Substitutions in a minibinder against the thioesterase PaaI

The starting design was an 80-residue minibinder whose first and third helices lay against strands and loops of the bacterial hydroxyphenylacetyl-CoA thioesterase PaaI. All structures and binding outcomes here were predicted by a model, and none was measured in an assay.

Target sequence: MQQQAEKVVKTMLEKDAYSRWLGIELVKIAPGTAVVRMKVRGEMLNGFGVCHGGITYALADSAFAFAANTQGRISMSIQNSISYTRQVQLDDLLTASAVESSPGDKIAVYDVIVTNQRNEEVALFRGTVYRTSKELIAHA

Starting binder sequence: GNPFEGLSLEEAVALLNEIDDEIEEEFWEKLEAGESYADAYAELKRRILSIMSDFAEEYPGVKDAYLEAFELDMELRRSQ

Here is the predicted structure of the unmutated complex.
């Protein structure tokens, strides 16, 4: 439920130095749903002065992982795809919104939309997870 | 015939989850009936490989990763 979803995701983020280095902030967590945000910094730019696609992917992947694990079982990514639909620039504030689009006890699919500060789509991501039997947080 | 043919992704995922649950239930029933773990597990793997081959014909790209995740999960469950 809601309290479990928040606890699981906070625990994941506490152990995820990469996401913290990126500056990923939790905006909304609910069962099957995660919204996260980050600001594009200068060290994230490629040699042409635009944000590396890998940064946008990392944000979407984090939203996906958080959404998938709100169910309480450790979930492993088994396939991801991304389409980049708009360039990302320095100082853009990117928001990734993940939702469960195909639920399942073992296999589930999540869709993530990444938008900028003008609410323009910059990427579309789809991820598939396998839900393991291992719980991330023991039952009370 | 391929049971996933003609299904939307949402329908195919739902069906895959139903079939996986049935296969797993039968695995545990075999163990309870006294079949050796090795024999029951070999049949479980055979059925999982078969259904994932069917799924991959319609939705390619996930079969090998699924099988690896399945093997890891079964090892975790046995060690617990």
């Amino acid at each position: 439920m809601q309290q479990q979803a928040e606890k699981v995701v906070k625990t994941m983020l506490e152990k995820d130095a990469y996401s913290r280095w990126l500056g990923i902030e939790l905006v909304k967590i609910a069962p099957g749903t995660a919204v996260v945000r980050m600001k594009v910094r200068g060290e994230m730019l490629n040699g042409f002065g635009v944000c590396h696609g890998g940064i946008t992917y990392a944000l979407a992947d984090s939203a996906f992982a958080f959404a998938a694990n709100t169910q309480g079982r450790i979930s492993m990514s088994i396939q991801n795809s991304i389409s980049y639909t708009r360039q990302v620039q320095l100082d853009d504030l990117l928001t990734a919104s993940a939702v469960e689009s195909s639920p399942g006890d073992k296999i589930a699919v999540y869709d993530v939309i990444v938008t900028n500060q003008r609410n323009e789509e910059v990427a579309l991501f789809r991820g598939t997870v396998y839900r393991t039997s291992k719980e991330l947080i023991a039952h009370a | 015939g391929n049971p996933f043919e003609g299904l939307s992704l949402e329908e195919a995922v739902a069906l895959l989850n139903e079939i996986d649950d049935e296969i797993e239930e039968e695995f545990w029933e075999k163990l309870e009936a006294g079949e050796s773990y090795a024999d029951a597990y070999a049949e479980l793997k055979r059925r999982i490989l078969s259904i994932m081959s069917d799924f991959a014909e319609e939705y390619p790209g996930v079969k090998d990763a699924y099988l690896e995740a399945f093997e890891l999960d079964m090892e975790l469950r046995r060690s617990q």

On binder helix 1, L9 rested on target R126, N17 hydrogen-bonded to the backbone of target residues 105 to 107, and E24 formed a salt bridge with target K106. On helix 3, A65, Y66, A69, F70 and L72 covered a hydrophobic patch of target M76, I78, I107 and Y130, while D73 hydrogen-bonded to target Y130 and S133. Each trial was made from, and compared with, the best design so far, called the template. Residues belong to the binder unless marked as the target's.

Trial 1, L9D, was predicted to be deleterious. Leucine had packed against target R126, and with aspartate the binder could not be placed reliably. Aspartate can pair with arginine, but a larger, less polar surface apparently mattered more here.

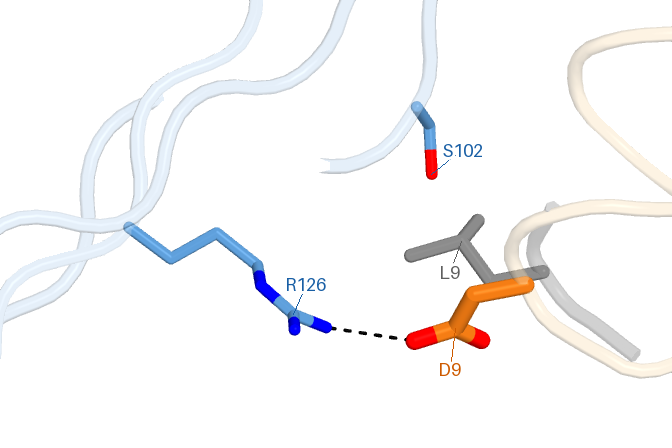
L9D beside target S102 and R126, with the old side chain gray, the new one orange and target residues blue. Each close-up shows one of several predicted models, with close polar atoms joined by dashes; only those that persist from model to model count as bonds in the text.

In trial 2, E10D+A65W, predicted affinity was lower. E10 had only grazed target S101 and S102, whereas A65 had sat against target I78. No convincing binding mode remained, perhaps because tryptophan needed more room than alanine's site offered.

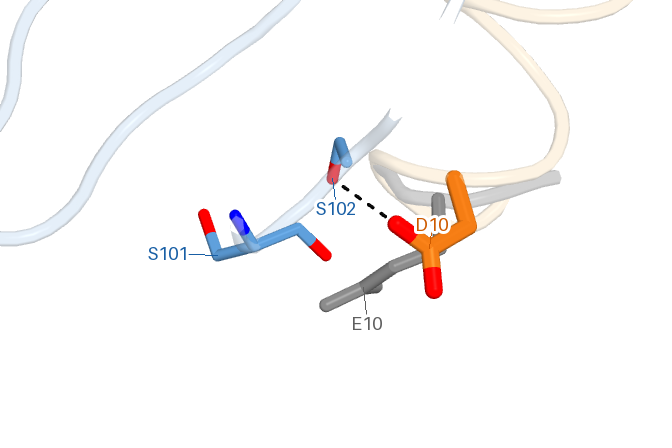
E10D near target S101 and S102.

Trial 3, D21T+L72I, was predicted to be beneficial and became the template. D21 had been close to the similarly negative target D105, while threonine made no steady contact. Isoleucine kept leucine's packing on target M76, and G61 gained a backbone hydrogen bond with target Q79. Relief of repulsion is a plausible explanation, although neither substitution was tested alone.

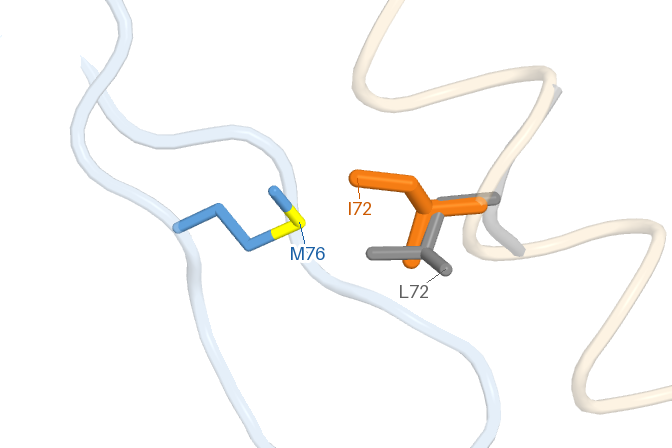
L72I beside target M76.

Trial 4 introduced L9Y, which was expected to give a stronger binder and was carried forward. Tyrosine kept the contact with target R126, added packing on target V109 and hydrogen-bonded to target T128. V13 shifted from target S102 to target V109. The ring and hydroxyl seem to have suited these strands well enough to outweigh the loss of backbone hydrogen bonds from P60 and G61 to target Q79.

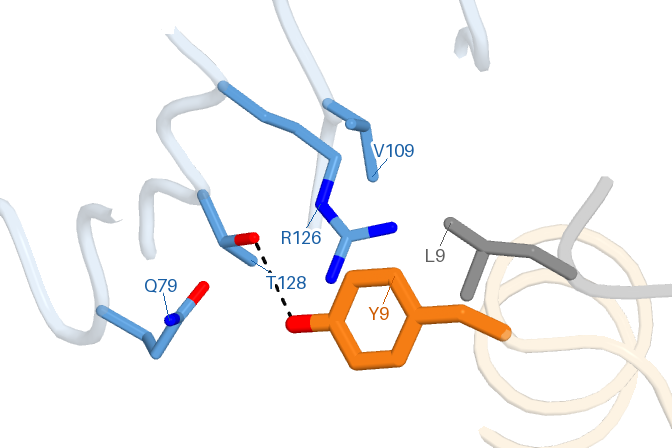
L9Y among target Q79, V109, R126 and T128.

With A65V+R77I in trial 5, predicted affinity was much lower. Valine still touched target I78, and isoleucine lay against target S133, removing a positive charge near target K106. Y9 even gained a hydrogen bond to target Q79. These contacts do not explain the large drop.

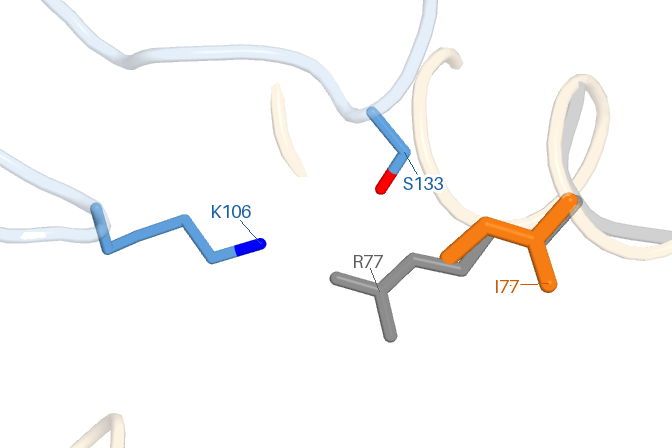
R77I near target K106 and S133.

Trial 6, Y9K+N17E, was predicted to be strongly deleterious. Y9 had bonded to target T128 and N17 to the backbone of target K106 and I107, but the variant had no dependable placement. Lysine may have been repelled by target R126, and glutamate cannot donate hydrogen bonds as asparagine's amide does.

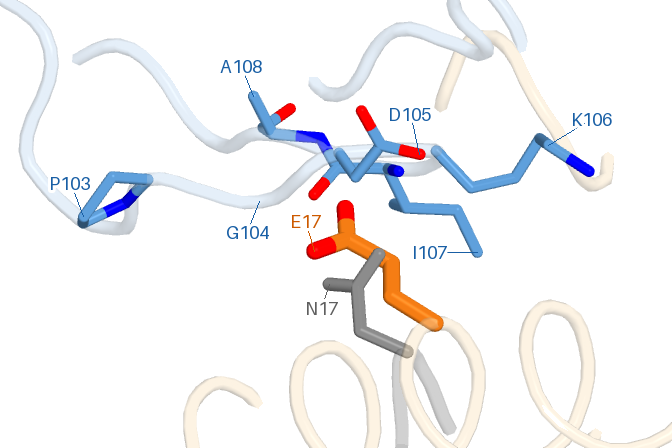
N17E, overlaid on the template's pose, beside target P103 through A108.

The variant in trial 7, N17S+Y66L, was expected to be a weaker binder. The shorter serine scarcely reached the target loop whose backbone asparagine had bonded. Leucine kept tyrosine's contact with target Y130 but touched target I78 instead of I107. D20 also came near the like-charged target D105, so several changes could have contributed.

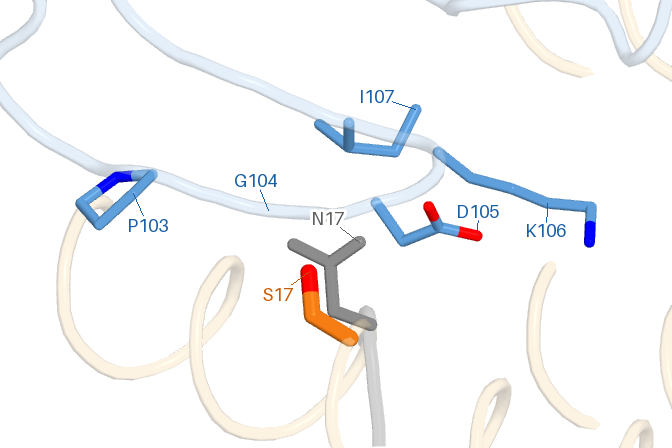
N17S beside target P103 through I107.

Trial 8 made E10D alone, which was predicted to be neutral and was not kept. In this template E10 leaned on target S102 and formed a salt bridge with target R126, and aspartate retained only the bridge. This tolerance points toward A65W as the problem in trial 2, though the template had since changed.

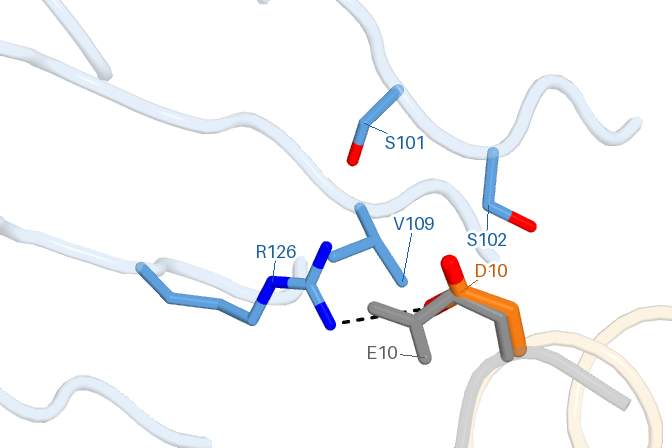
E10D with target S101, S102, V109 and R126.

For trial 9, E24Q+D73F, predicted affinity was far lower. Glutamine removed the charge that had paired with target K106, and phenylalanine replaced a carboxylate bonded to both the backbone and side chain of target S133. The complex became uncertain, possibly because both helices lost a polar anchor.

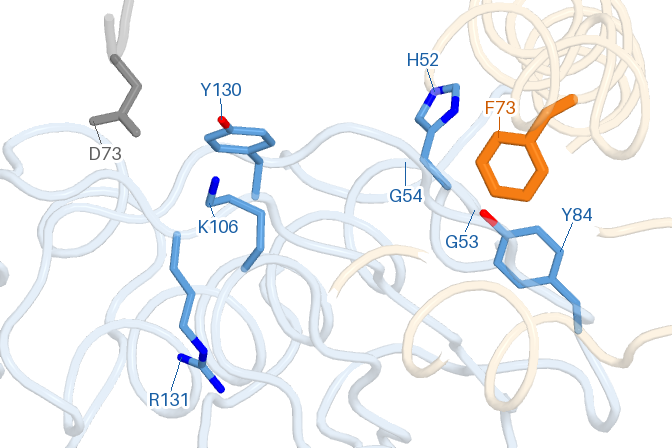
D73F, overlaid on the template's pose, with target residues including K106, Y130 and R131.

Trial 10, V62M+L76Y, gave higher predicted affinity, and both substitutions entered the template. Methionine, in a binder loop, packed against target I78 and Q79 as valine had. L76 had only brushed target T132 and K134, whereas tyrosine settled against target S133 and K134. The longer side chains may have filled out the edges of the interface, but their contributions cannot be separated.

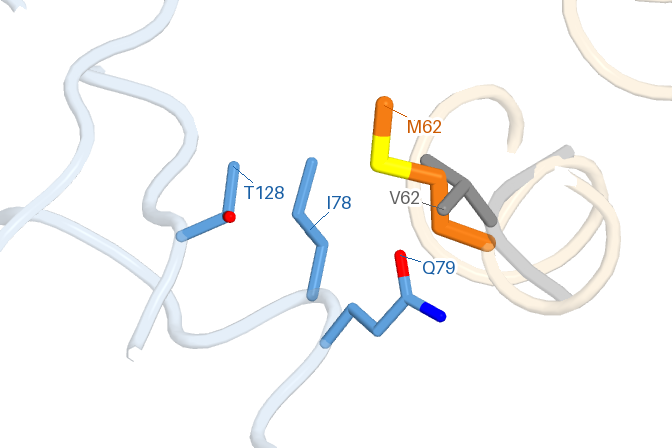
V62M near target I78, Q79 and T128.

In trial 11, N17M+E24T was expected to make a much weaker binder. Methionine lay along target G104 through I107 without asparagine's hydrogen bonds to the backbone. Threonine lost the salt bridge to target K106, although D20 formed one instead. Packing and a replacement bridge apparently could not make up for the original polar contacts.

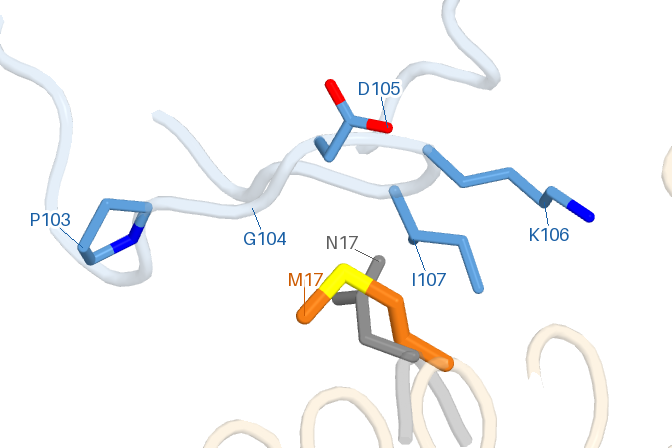
N17M alongside target P103 through I107.

Trial 12, I72V+R77F, was predicted to be deleterious. The smaller valine stayed on target M76. Phenylalanine removed the like charge near target K106 but hardly reached target S133, which arginine had contacted, and Y76 moved from target S133 to target T132. Looser packing may have outweighed any electrostatic gain.

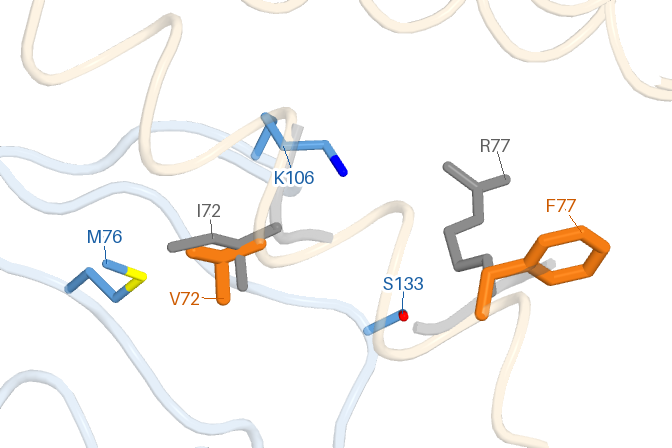
I72V+R77F with target M76, K106 and S133.

With L16E+N17Q in trial 13, predicted affinity fell sharply. Glutamate still touched target I107, and glutamine kept asparagine's backbone partners while adding target D105. The contacts alone do not account for the result, though placing a charge against hydrophobic target I107 may have been costly.

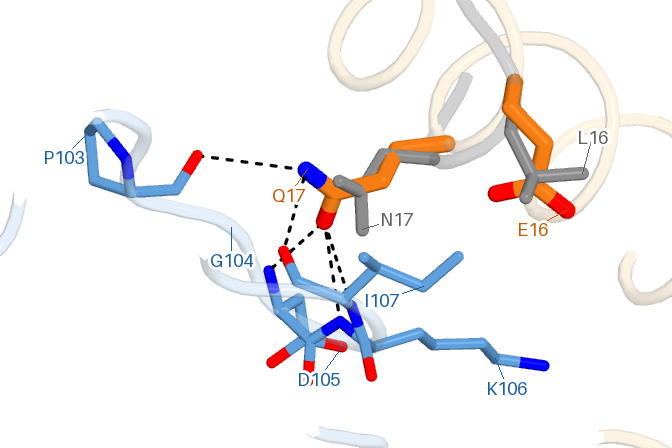
L16E+N17Q beside target P103 through I107.

Trial 14, Y9H+P60S, was expected to yield a far weaker binder, and its position on the target was unresolved. P60 had made only glancing contact with target Q79, while Y9 had engaged target V109, R126 and T128. Histidine may have been too short to do the same, or losing proline may have loosened the binder's loop.

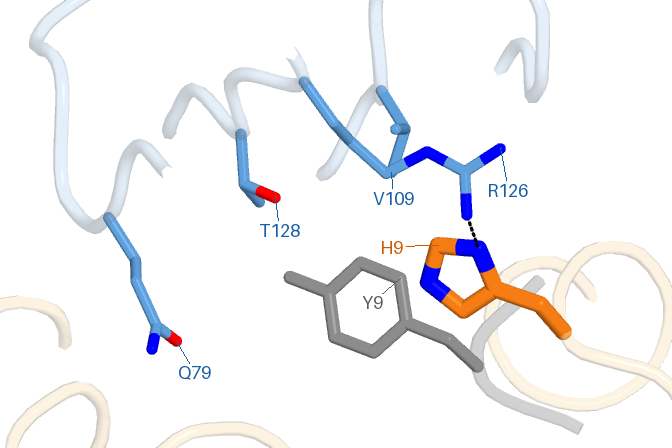
Y9H among target Q79, V109, R126 and T128.

The single substitution in trial 15, Y66S, was predicted to be strongly deleterious. Tyrosine had spanned target I78, I107 and Y130, and with serine no reliable complex emerged. A small polar side chain probably left the middle of this hydrophobic patch unfilled.

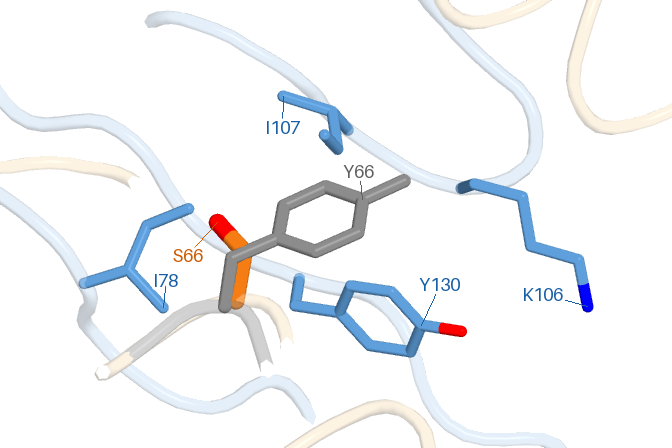
Y66S with target I78, K106, I107 and Y130.

In trial 16, E24R+D73H, predicted affinity was much lower. Both template acids had formed salt bridges with target K106, and D73 had also bonded to target S133. The variant could not be docked with confidence, plausibly because that lysine lost both partners and faced a new positive charge.

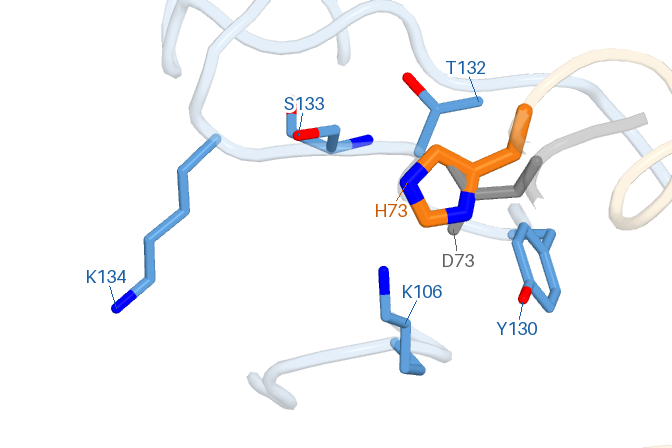
D73H near target K106, Y130, T132, S133 and K134.

Trial 17 repeated E10D on the newer template, where it was again predicted to be neutral and was not adopted. Aspartate kept the contact with target S102 and gained a salt bridge to target R126. Meanwhile Y9 lost its packing on target R126 and L16 on target I107, which may have offset the gain.

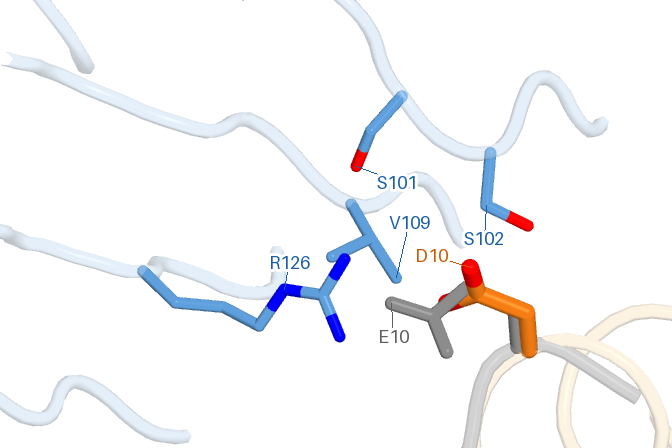
E10D beside target S101, S102, V109 and R126.

Trial 18, N17Y+A69Y, was predicted to be highly deleterious. N17 had bonded to the target backbone, and A69 had nestled against target M76 and Y130. No credible arrangement was found, suggesting that one or both sites lacked room for a ring.

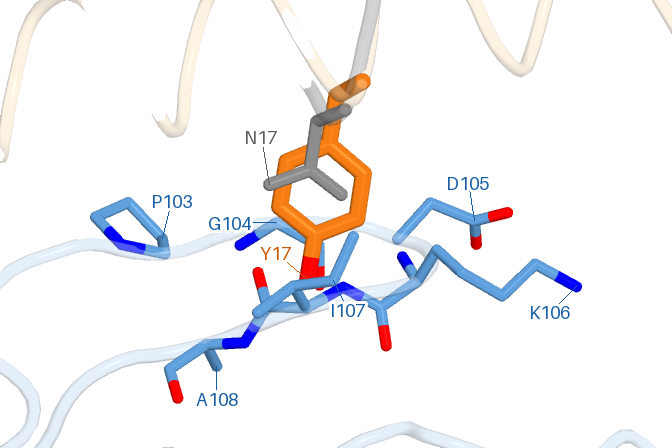
N17Y, overlaid on the template's pose, beside target P103 through A108.

The best design came from trial 10 and carried L9Y+D21T+V62M+L72I+L76Y. Its interface was modelled with confidence, and its predicted affinity was far higher than that of the starting design.

Final binder sequence: GNPFEGLSYEEAVALLNEIDTEIEEEFWEKLEAGESYADAYAELKRRILSIMSDFAEEYPGMKDAYLEAFEIDMEYRRSQ

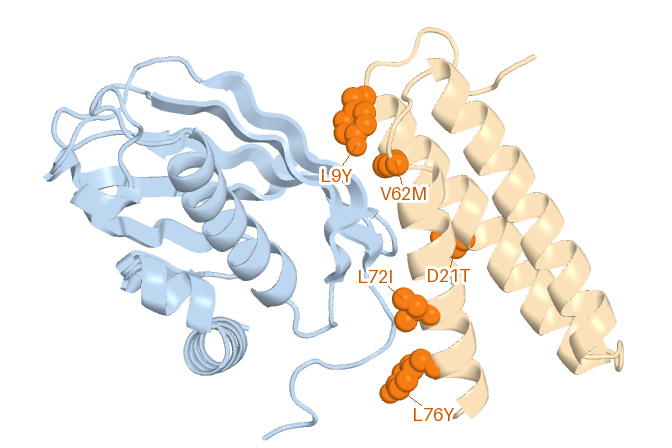
The final complex, with the target pale blue, the binder pale orange and side chains that differ from the start as orange spheres.

The predictions favored two tyrosines, each supported by a single substitution: Y9 against target V109, R126 and T128, and Y66 across target I78, I107 and Y130. Evidence for the other key positions came from paired substitutions and is less certain. It favored alanines at 65 and 69, hydrophobic packing from M62 and I72, and Y76 at the edge. It also favored asparagine at 17 for the target backbone, and acids at 24 and 73 for target K106, with D73 bonding to target S133 as well. Position 10 accepted either acid. The predictions argued against a charge at 9 or 16, a small side chain at 66, added bulk at 65 or 69, a hydrophobic replacement for R77, and an acid at 21 beside target D105.